# Mutations in a nanobody designed against a Flavobacteriaceae arsenate reductase

Target, arsenate reductase from Flavobacteriaceae: MRKVYYLSSCDTCKRILNDLQLPTDFELQDIKKIPISETDLDFLKSKVGNYEVLCNKRSQLYKSRNLKAQNLTENEYKQLILEHYTFLARPVIVVDEQVFVGNATKTIQVVKQYLGNV

Starting nanobody, numbered sequentially rather than by an antibody scheme: QVQLVESGGGSVQAGGSLRLSCAASGSISGILFMGWYRQAPGKQRELVAAIRSSGTPIYADFVKGRFTISRDNAKNTVYLQMNSLKPEDTAVYYCKALLTLREYYINFEDYWGQGTQVTVSS

Predicted structure:
């Protein structure tokens, strides 16, 4: 599977996608228009080890609900991500069996190397 | 933590062949890819070939058809078979391994070998 979960209203996501110049066999999913399914989220969790890594803790809803102080369980992280698209860390880039999470410069450089786009 | 030991460099006439080896030792779980970069004098370091954790190779456009990368997983070793060598292939060849740290698949480390000289005479 070759896929990107991104947010079209996120300037950082758009810049990253332009920089990556992904091959045309990548599916791009705008998570605002088509929220991540439970099946897809469970696949991502199976590759990265836990739902917490997939959670965007910088979202306004995360802050306004004071979630940092609540010591969330794995199931609670899962339910947050399924509830609202802003809780998914972005972008999430899937290259066959390898999953890359977030917008850190090193992560994007690693994606480029993994794709062969040096 | 991780050590990369390169071998197989040297001098050869144009049209000749060399086989480079790079063995990884230490804490080697989580290798995302492993392969070779090169740097000629006055030039930037550039990818030559790498093999992904999936087993799928990556080749730079300039080496397709002449070089073949392979991996022995039991020895954690990659090989670069370099055929039909040209004077333009003269460079220091560096082995690289890229690892993901456990627990958080968002942390990565690069490891580099010391480099091995390849010299191709006309």

No binding was measured; all structures and effects described here are computational predictions.

## Leu32Phe

Leu32, in the binder's CDR1, packed against target Gln98 and Tyr114. With Leu32Phe, predicted affinity fell below that of the starting design, which remained the reference, the best design so far. The variant could not be placed reliably on the target. A rigid aromatic ring may have fitted poorly in the space leucine occupied.

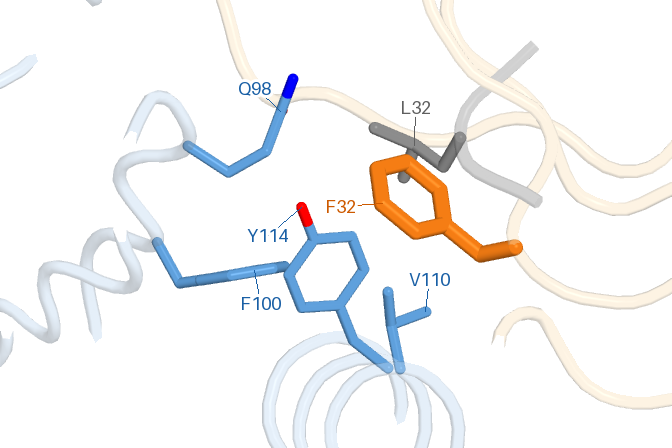
Leu32Phe near target Gln98 and Tyr114, with the old side chain in gray, the new one in orange and target residues in blue. Here and below, any dashes link polar atoms that lie close in one sampled model; only those that persist from model to model count as bonds in the text.

## Ile58Asn and Lys96Leu

Binder Ile58 in CDR2 rested on target Gly116, while Lys96 in CDR3 hydrogen-bonded to target Gln113. With both mutations, the modelled hold on the target loosened, and the pair was discarded. No dependable arrangement of the complex emerged. Leucine cannot form a side-chain hydrogen bond and asparagine offers less nonpolar surface, so either change could have been responsible.

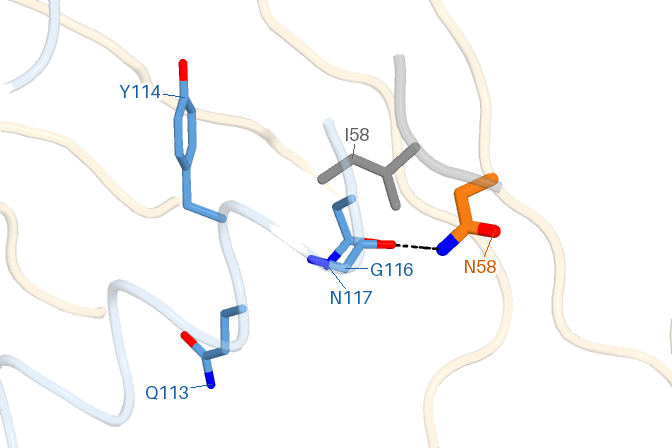
Ile58Asn beside target Gly116 and Asn117.

## Arg52Ile and Asp110Tyr

In CDR2, Arg52 hydrogen-bonded to the backbone of target Tyr114 and Leu115 and lay against Tyr114. In CDR3, Asp110 formed a salt bridge with target Lys106. In the double variant, predicted recognition was poorer, and the reference stood. The binding position became uncertain, plausibly because both polar anchors had been removed at once.

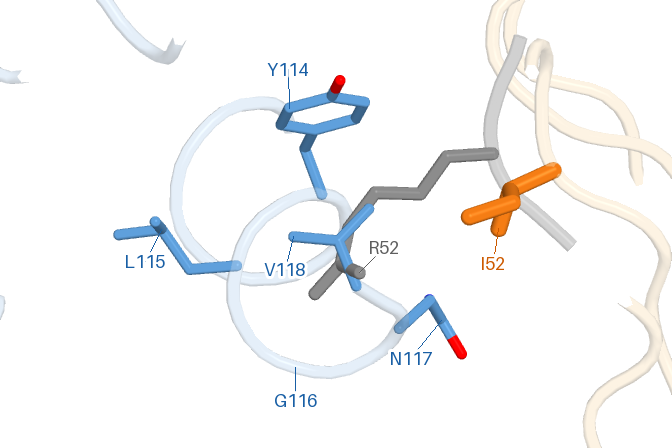
Arg52Ile near target Tyr114, Leu115 and Gly116.

## Leu32Tyr and Ser54Met

This trial changed Leu32, the binder's contact with target Gln98 and Tyr114, along with CDR2 Ser54, which only grazed Tyr114. Predicted binding weakened, and neither mutation was kept. The variant had no well-defined placement. The result agreed with an aromatic ring being unsuitable at binder position 32, although the methionine may have contributed.

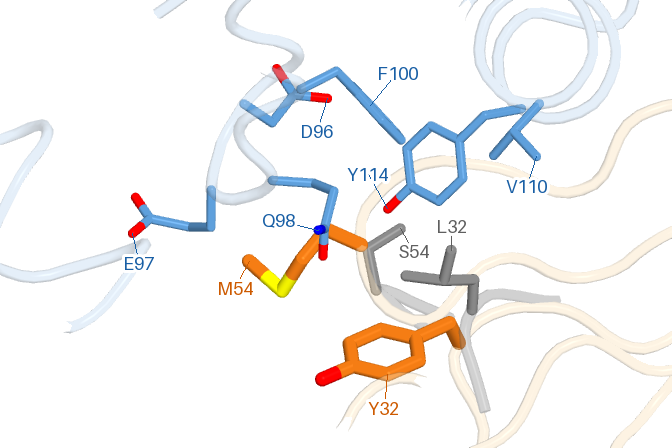
Leu32Tyr and Ser54Met laid onto the earlier design's pose, near target Gln98, Phe100 and Tyr114.

## Ser53Ile and Tyr105Arg

Binder Ser53 in CDR2 hydrogen-bonded to target Tyr114, and Tyr105 in CDR3 packed on target Val48. Together the mutations tended to worsen modelled binding and were set aside. The complex was too uncertain for contacts to be read. Losing the serine hydroxyl or bringing a charge to a nonpolar contact could each explain the result.

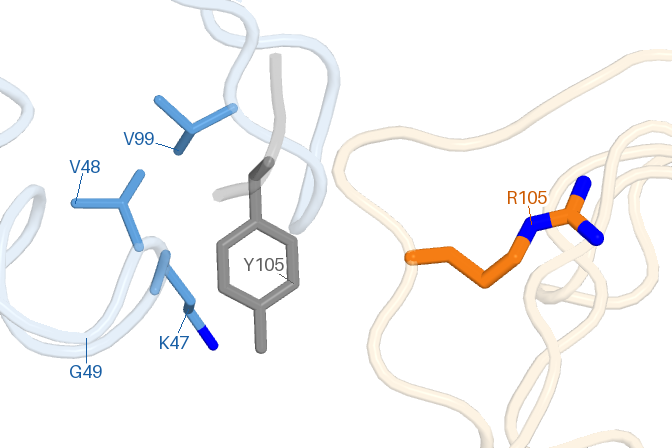
Tyr105Arg laid onto the earlier design's pose, near target Lys47 and Val48.

## Ser53Asp

Binder Ser53, the hydrogen-bonding partner of target Tyr114, was next changed alone. Predicted affinity improved, and Ser53Asp became the reference. Aspartate kept the bond to Tyr114 and added one to target Gln98. Its two carboxylate oxygens can accept hydrogen bonds from separate donors, which probably let it link these neighbouring side chains.

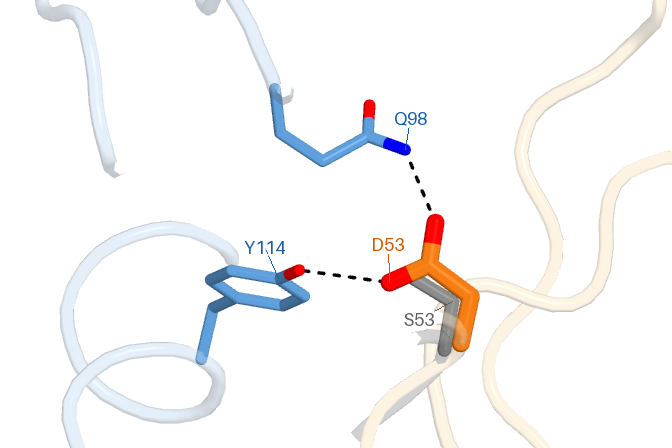
Ser53Asp with target Gln98 and Tyr114.

## Asp110Gln

Binder Asp110 supplied the salt bridge to target Lys106. With Asp110Gln, the computed hold on the target slackened, so aspartate was retained. No trustworthy model of the complex was obtained. Glutamine is polar but neutral, and this result, together with the earlier tyrosine variant, suggested that the negative charge mattered.

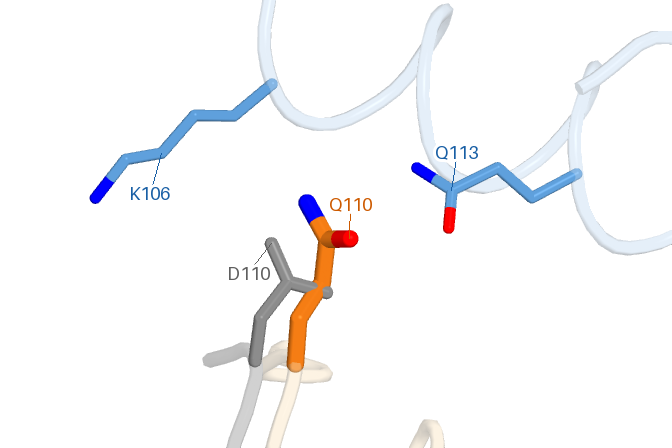
Asp110Gln near target Lys106 and Gln113.

## Lys96Tyr

Binder Lys96 donated a hydrogen bond to target Gln113. In the Lys96Tyr variant, predicted recognition was essentially intact, but without a gain the reference kept its lysine. Tyrosine also bonded to Gln113. The position therefore appeared not to require a positive charge, and a polar group able to reach the glutamine may have sufficed.

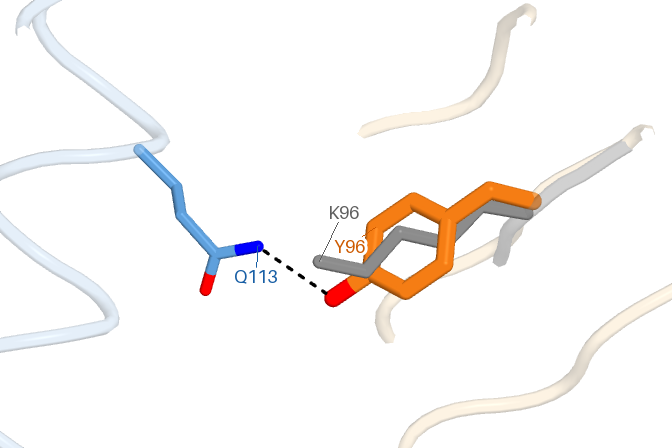
Lys96Tyr with target Gln113.

## Leu98Phe and Phe108Leu

In CDR3, Leu98 packed on target Val110, while Phe108 lay against target Phe100, Lys106, Thr107 and Val110. With this exchange of side chains, predicted binding declined, and it was not adopted. The variant lacked a reliable binding position. Although composition was unchanged, moving the ring may have crowded one site and left the other underfilled.

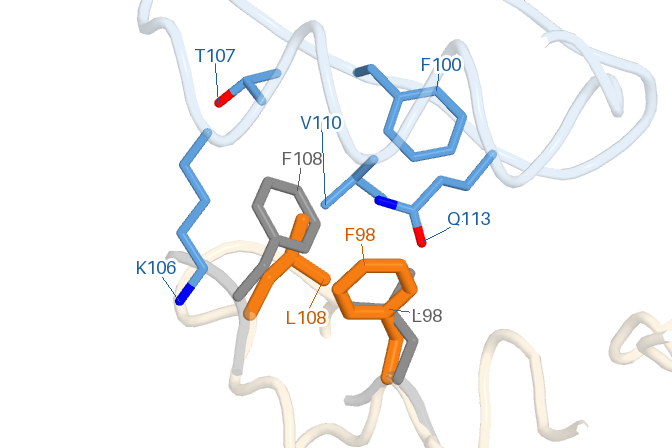
Leu98Phe and Phe108Leu near target Phe100, Thr107 and Val110.

## Ile58Lys and Phe108Leu

Here the binder's Ile58, on target Gly116, was changed together with Phe108, on the patch around target Phe100 and Val110. The combination sharply worsened modelled binding and was rejected. Again the complex was poorly defined. The recurrence of Phe108Leu cast suspicion on the loss of the ring, though the larger decline suggested that lysine at position 58 carried its own cost.

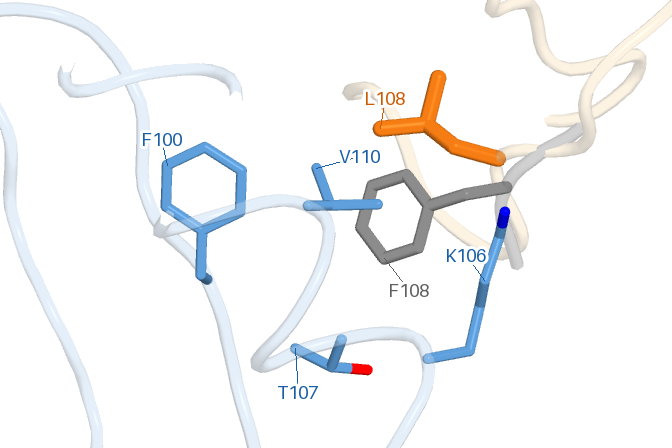
Phe108Leu among target Phe100, Lys106, Thr107 and Val110.

## Phe108Tyr

Binder Phe108, which covered target Phe100, Lys106, Thr107 and Val110, was then mutated alone. Predicted affinity rose, and Phe108Tyr was carried forward. Tyrosine kept the same partners. Elsewhere, binder Asp53 gained packing on target Tyr114, and binder Arg102 and Ile106 on target Val48. No hydrogen bond from the new hydroxyl was evident, so the benefit may have come from a subtle reseating of the loops.

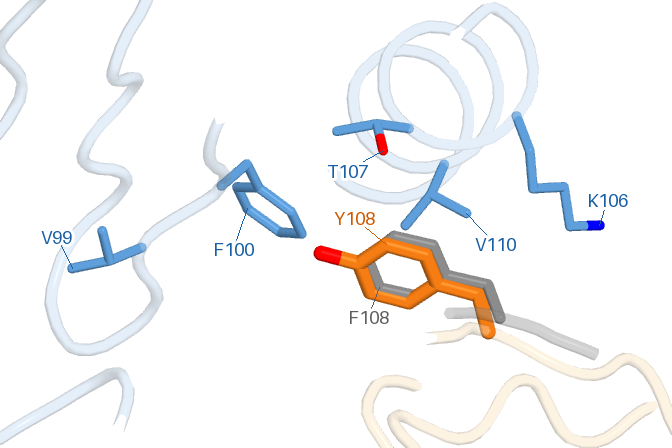
Phe108Tyr against target Phe100, Lys106, Thr107 and Val110.

## Thr100Arg and Ile106Asn

In CDR3, Thr100 had no persistent contact with the target, whereas Ile106 packed on target Val48 and Val53. With both mutations, the modelled hold tightened, giving a new reference.

Arg100 hydrogen-bonded to target Gln98 and the backbone of Val99, while Asn106 only brushed target Val53, Val101 and Thr107. Binder Tyr105 now packed on Val48 and Val53 and also bonded to the Val99 backbone. Packing of binder Asp53 on Gln98 and of Arg102 on Val48 was lost. The new bonds to the target's strand probably outweighed these losses, but this trial could not divide the credit between the mutations.

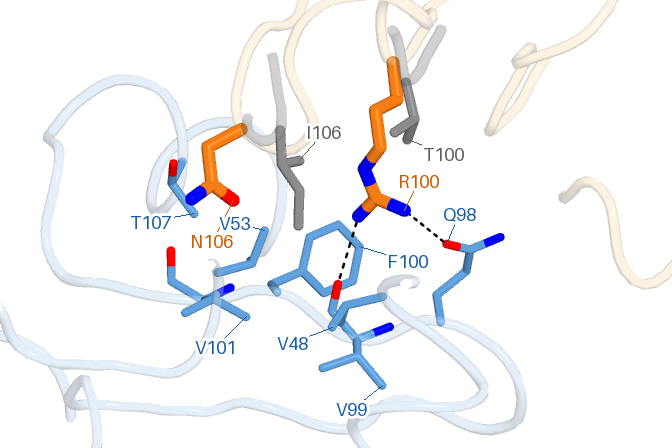
Thr100Arg and Ile106Asn near target Val53, Gln98, Val99 and Val101.

## Arg52Asn

Binder Arg52 packed on target Tyr114 and bonded to the backbone of both Tyr114 and Leu115. In the Arg52Asn variant, predicted recognition suffered, and arginine stayed. Asparagine preserved the Tyr114 interactions but lost the bond to Leu115. It was probably too short to span the backbone carbonyls at this end of the target's helix.

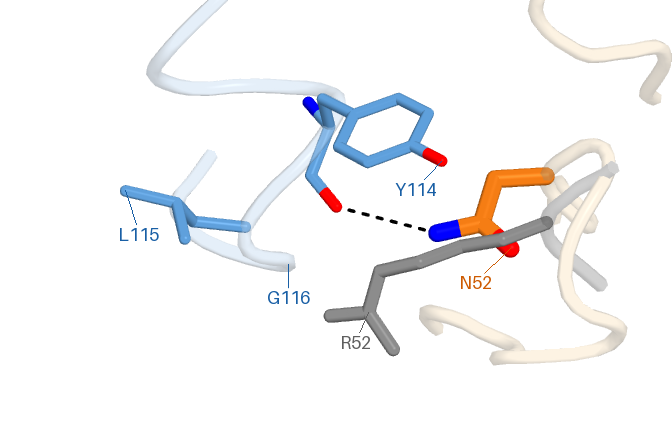
Arg52Asn beside target Tyr114, Leu115 and Gly116.

## Arg100Phe

Binder Arg100 bonded to target Gln98 and the Val99 backbone. With Arg100Phe, computed binding weakened, leaving the reference unchanged. Phenylalanine found no stable partner. Binder Asn106 gained a bond to the backbone of target Val101, and framework Leu47 lost contact with target Val118. Bulk evidently could not replace the arginine's hydrogen-bond donors.

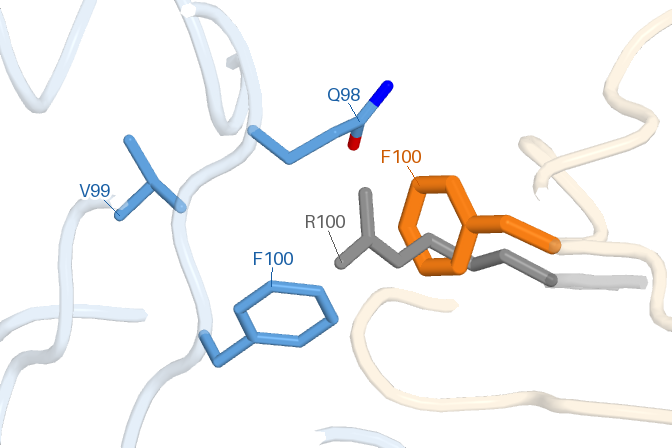
Binder Arg100Phe near target Gln98, Val99 and Phe100.

## Tyr108Val

In the current reference, binder Tyr108 packed on target Lys106, Thr107 and Val110. Tyr108Val greatly worsened predicted binding and was discarded. Valine reached only Val110. Binder Leu98 lost its contact with Val110, Arg100 its bond to the target's Val99 backbone, and Leu47 its contact with target Val118.

New contacts, from binder Leu32 to target Phe100 and from framework Tyr37 to target Val118, did not compensate. The ring thus seemed both to fill its own site and to hold neighbouring CDR3 residues in place.

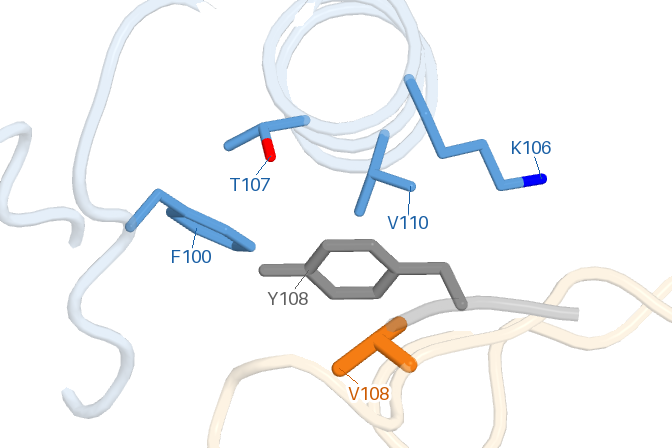
Tyr108Val near target Phe100, Lys106, Thr107 and Val110.

## Arg100Asn and Tyr108Phe

This trial altered binder Arg100, bonded to target Gln98 and Val99, and restored phenylalanine in place of Tyr108, which lay on target Lys106, Thr107 and Val110. Predicted affinity was compromised, and the pair was dropped. Phe108 kept that packing and touched target Phe100, but Asn100 made no lasting contact, and binder Tyr105 lost its bond to the Val99 backbone. Asparagine's short reach was a plausible cause, though the reversion may also have contributed, given the earlier advantage of tyrosine.

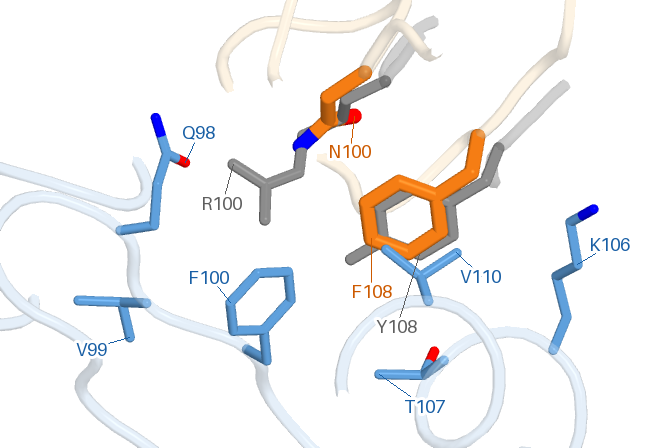
Arg100Asn and Tyr108Phe near target Gln98, Val99, Phe100 and Val110.

## Leu32Ile

Binder Leu32 still lay against target Gln98 and Tyr114. With Leu32Ile, the modelled hold was about the same, and leucine was kept. Isoleucine retained both partners and added target Phe100. In the framework, Tyr37 gained packing and a backbone bond with target Val118, while Leu47 moved from Val118 to Gly116. The position appeared to tolerate an aliphatic side chain of equal size better than a ring.

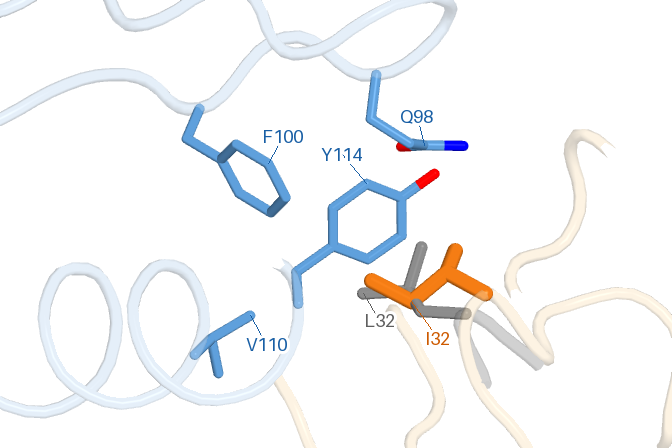
Leu32Ile with target Gln98, Phe100 and Tyr114.

## Phe33Ile and Leu98Ile

Phe33 in CDR1 packed on target Gln113, and Leu98 in CDR3 on target Val110 and Gln113. In the double variant, predicted recognition was better, and it became the reference. Ile33 packed on target Tyr114 instead, Ile98 kept the leucine's partners, and binder Asn106 gained a bond to the backbone of target Val101. The compact, branched side chains may have fitted the helix more closely, although neither was tested alone.

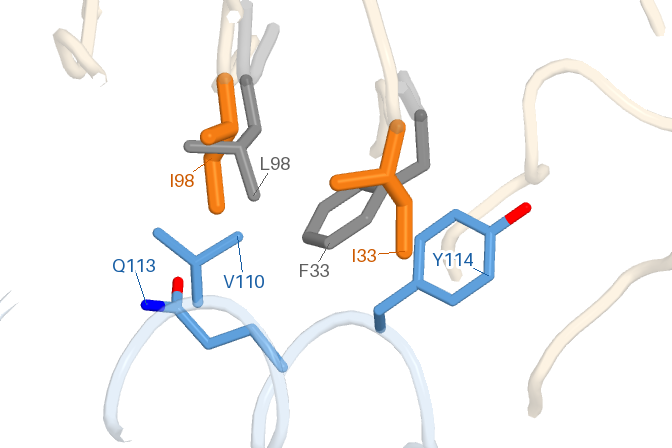
Phe33Ile and Leu98Ile against target Val110, Gln113 and Tyr114.

## Pro57Thr

Pro57, in the binder's CDR2, made no consistent contact with the target. With Pro57Thr, predicted binding held steady, and the mutation was not taken up. Threonine likewise stayed clear of the target, as expected for a position outside the interface.

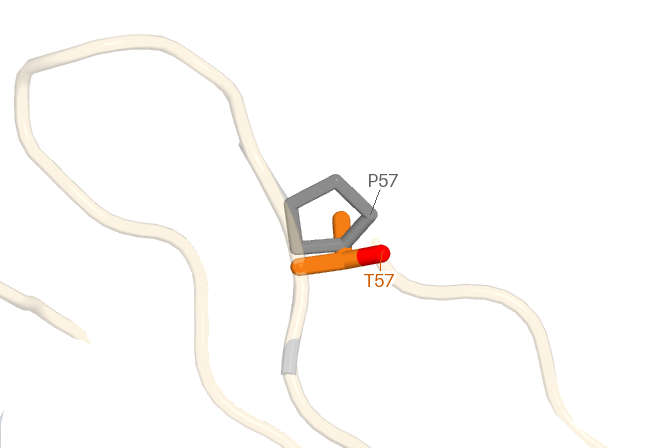
Pro57Thr, with no target residue close enough to be drawn.

## The final design and the target's preferences

The best design overall combined Phe33Ile, Ser53Asp, Leu98Ile, Thr100Arg, Ile106Asn and Phe108Tyr. It was predicted to bind far better than the starting nanobody, with a confidently modelled interface.

Final sequence: QVQLVESGGGSVQAGGSLRLSCAASGSISGILIMGWYRQAPGKQRELVAAIRDSGTPIYADFVKGRFTISRDNAKNTVYLQMNSLKPEDTAVYYCKAILRLREYYNNYEDYWGQGTQVTVSS

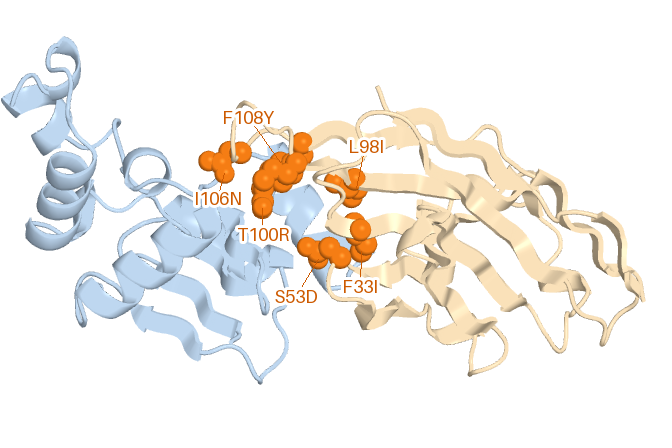
The final complex, with the target in pale blue, the binder in pale orange and side chains that differ from the start as orange spheres.

The predictions favored an aromatic ring at binder position 108, preferably tyrosine, covering target Phe100, Lys106, Thr107 and Val110. Around it, they favored medium-sized aliphatic side chains: leucine or isoleucine at 32, and the isoleucine pair at 33 and 98, against the helix bearing target Val110, Gln113 and Tyr114. Binder Ile58 on target Gly116 and Tyr105 on target Val48 and Val53 completed the packing, though neither was varied alone.

Among polar contacts, the predictions favored long hydrogen-bond donors directed at the target's backbone: Arg52 for Tyr114 and Leu115, and Arg100 for Val99 and the neighbouring Gln98 side chain. Arg52 was preferred despite lying near the like charge of target Arg2. Aspartate suited binder position 53, linking target Gln98 and Tyr114, and position 110, opposite target Lys106. Either lysine or tyrosine at 96 could bond to target Gln113, and binder Asn106 ultimately bonded to the backbone of target Val101.

The changes to avoid, on these predictions, were an aromatic ring at binder position 32, a smaller aliphatic side chain at 108, loss of the negative charge at 110, and shorter or nonpolar replacements for the arginines at 52 and 100.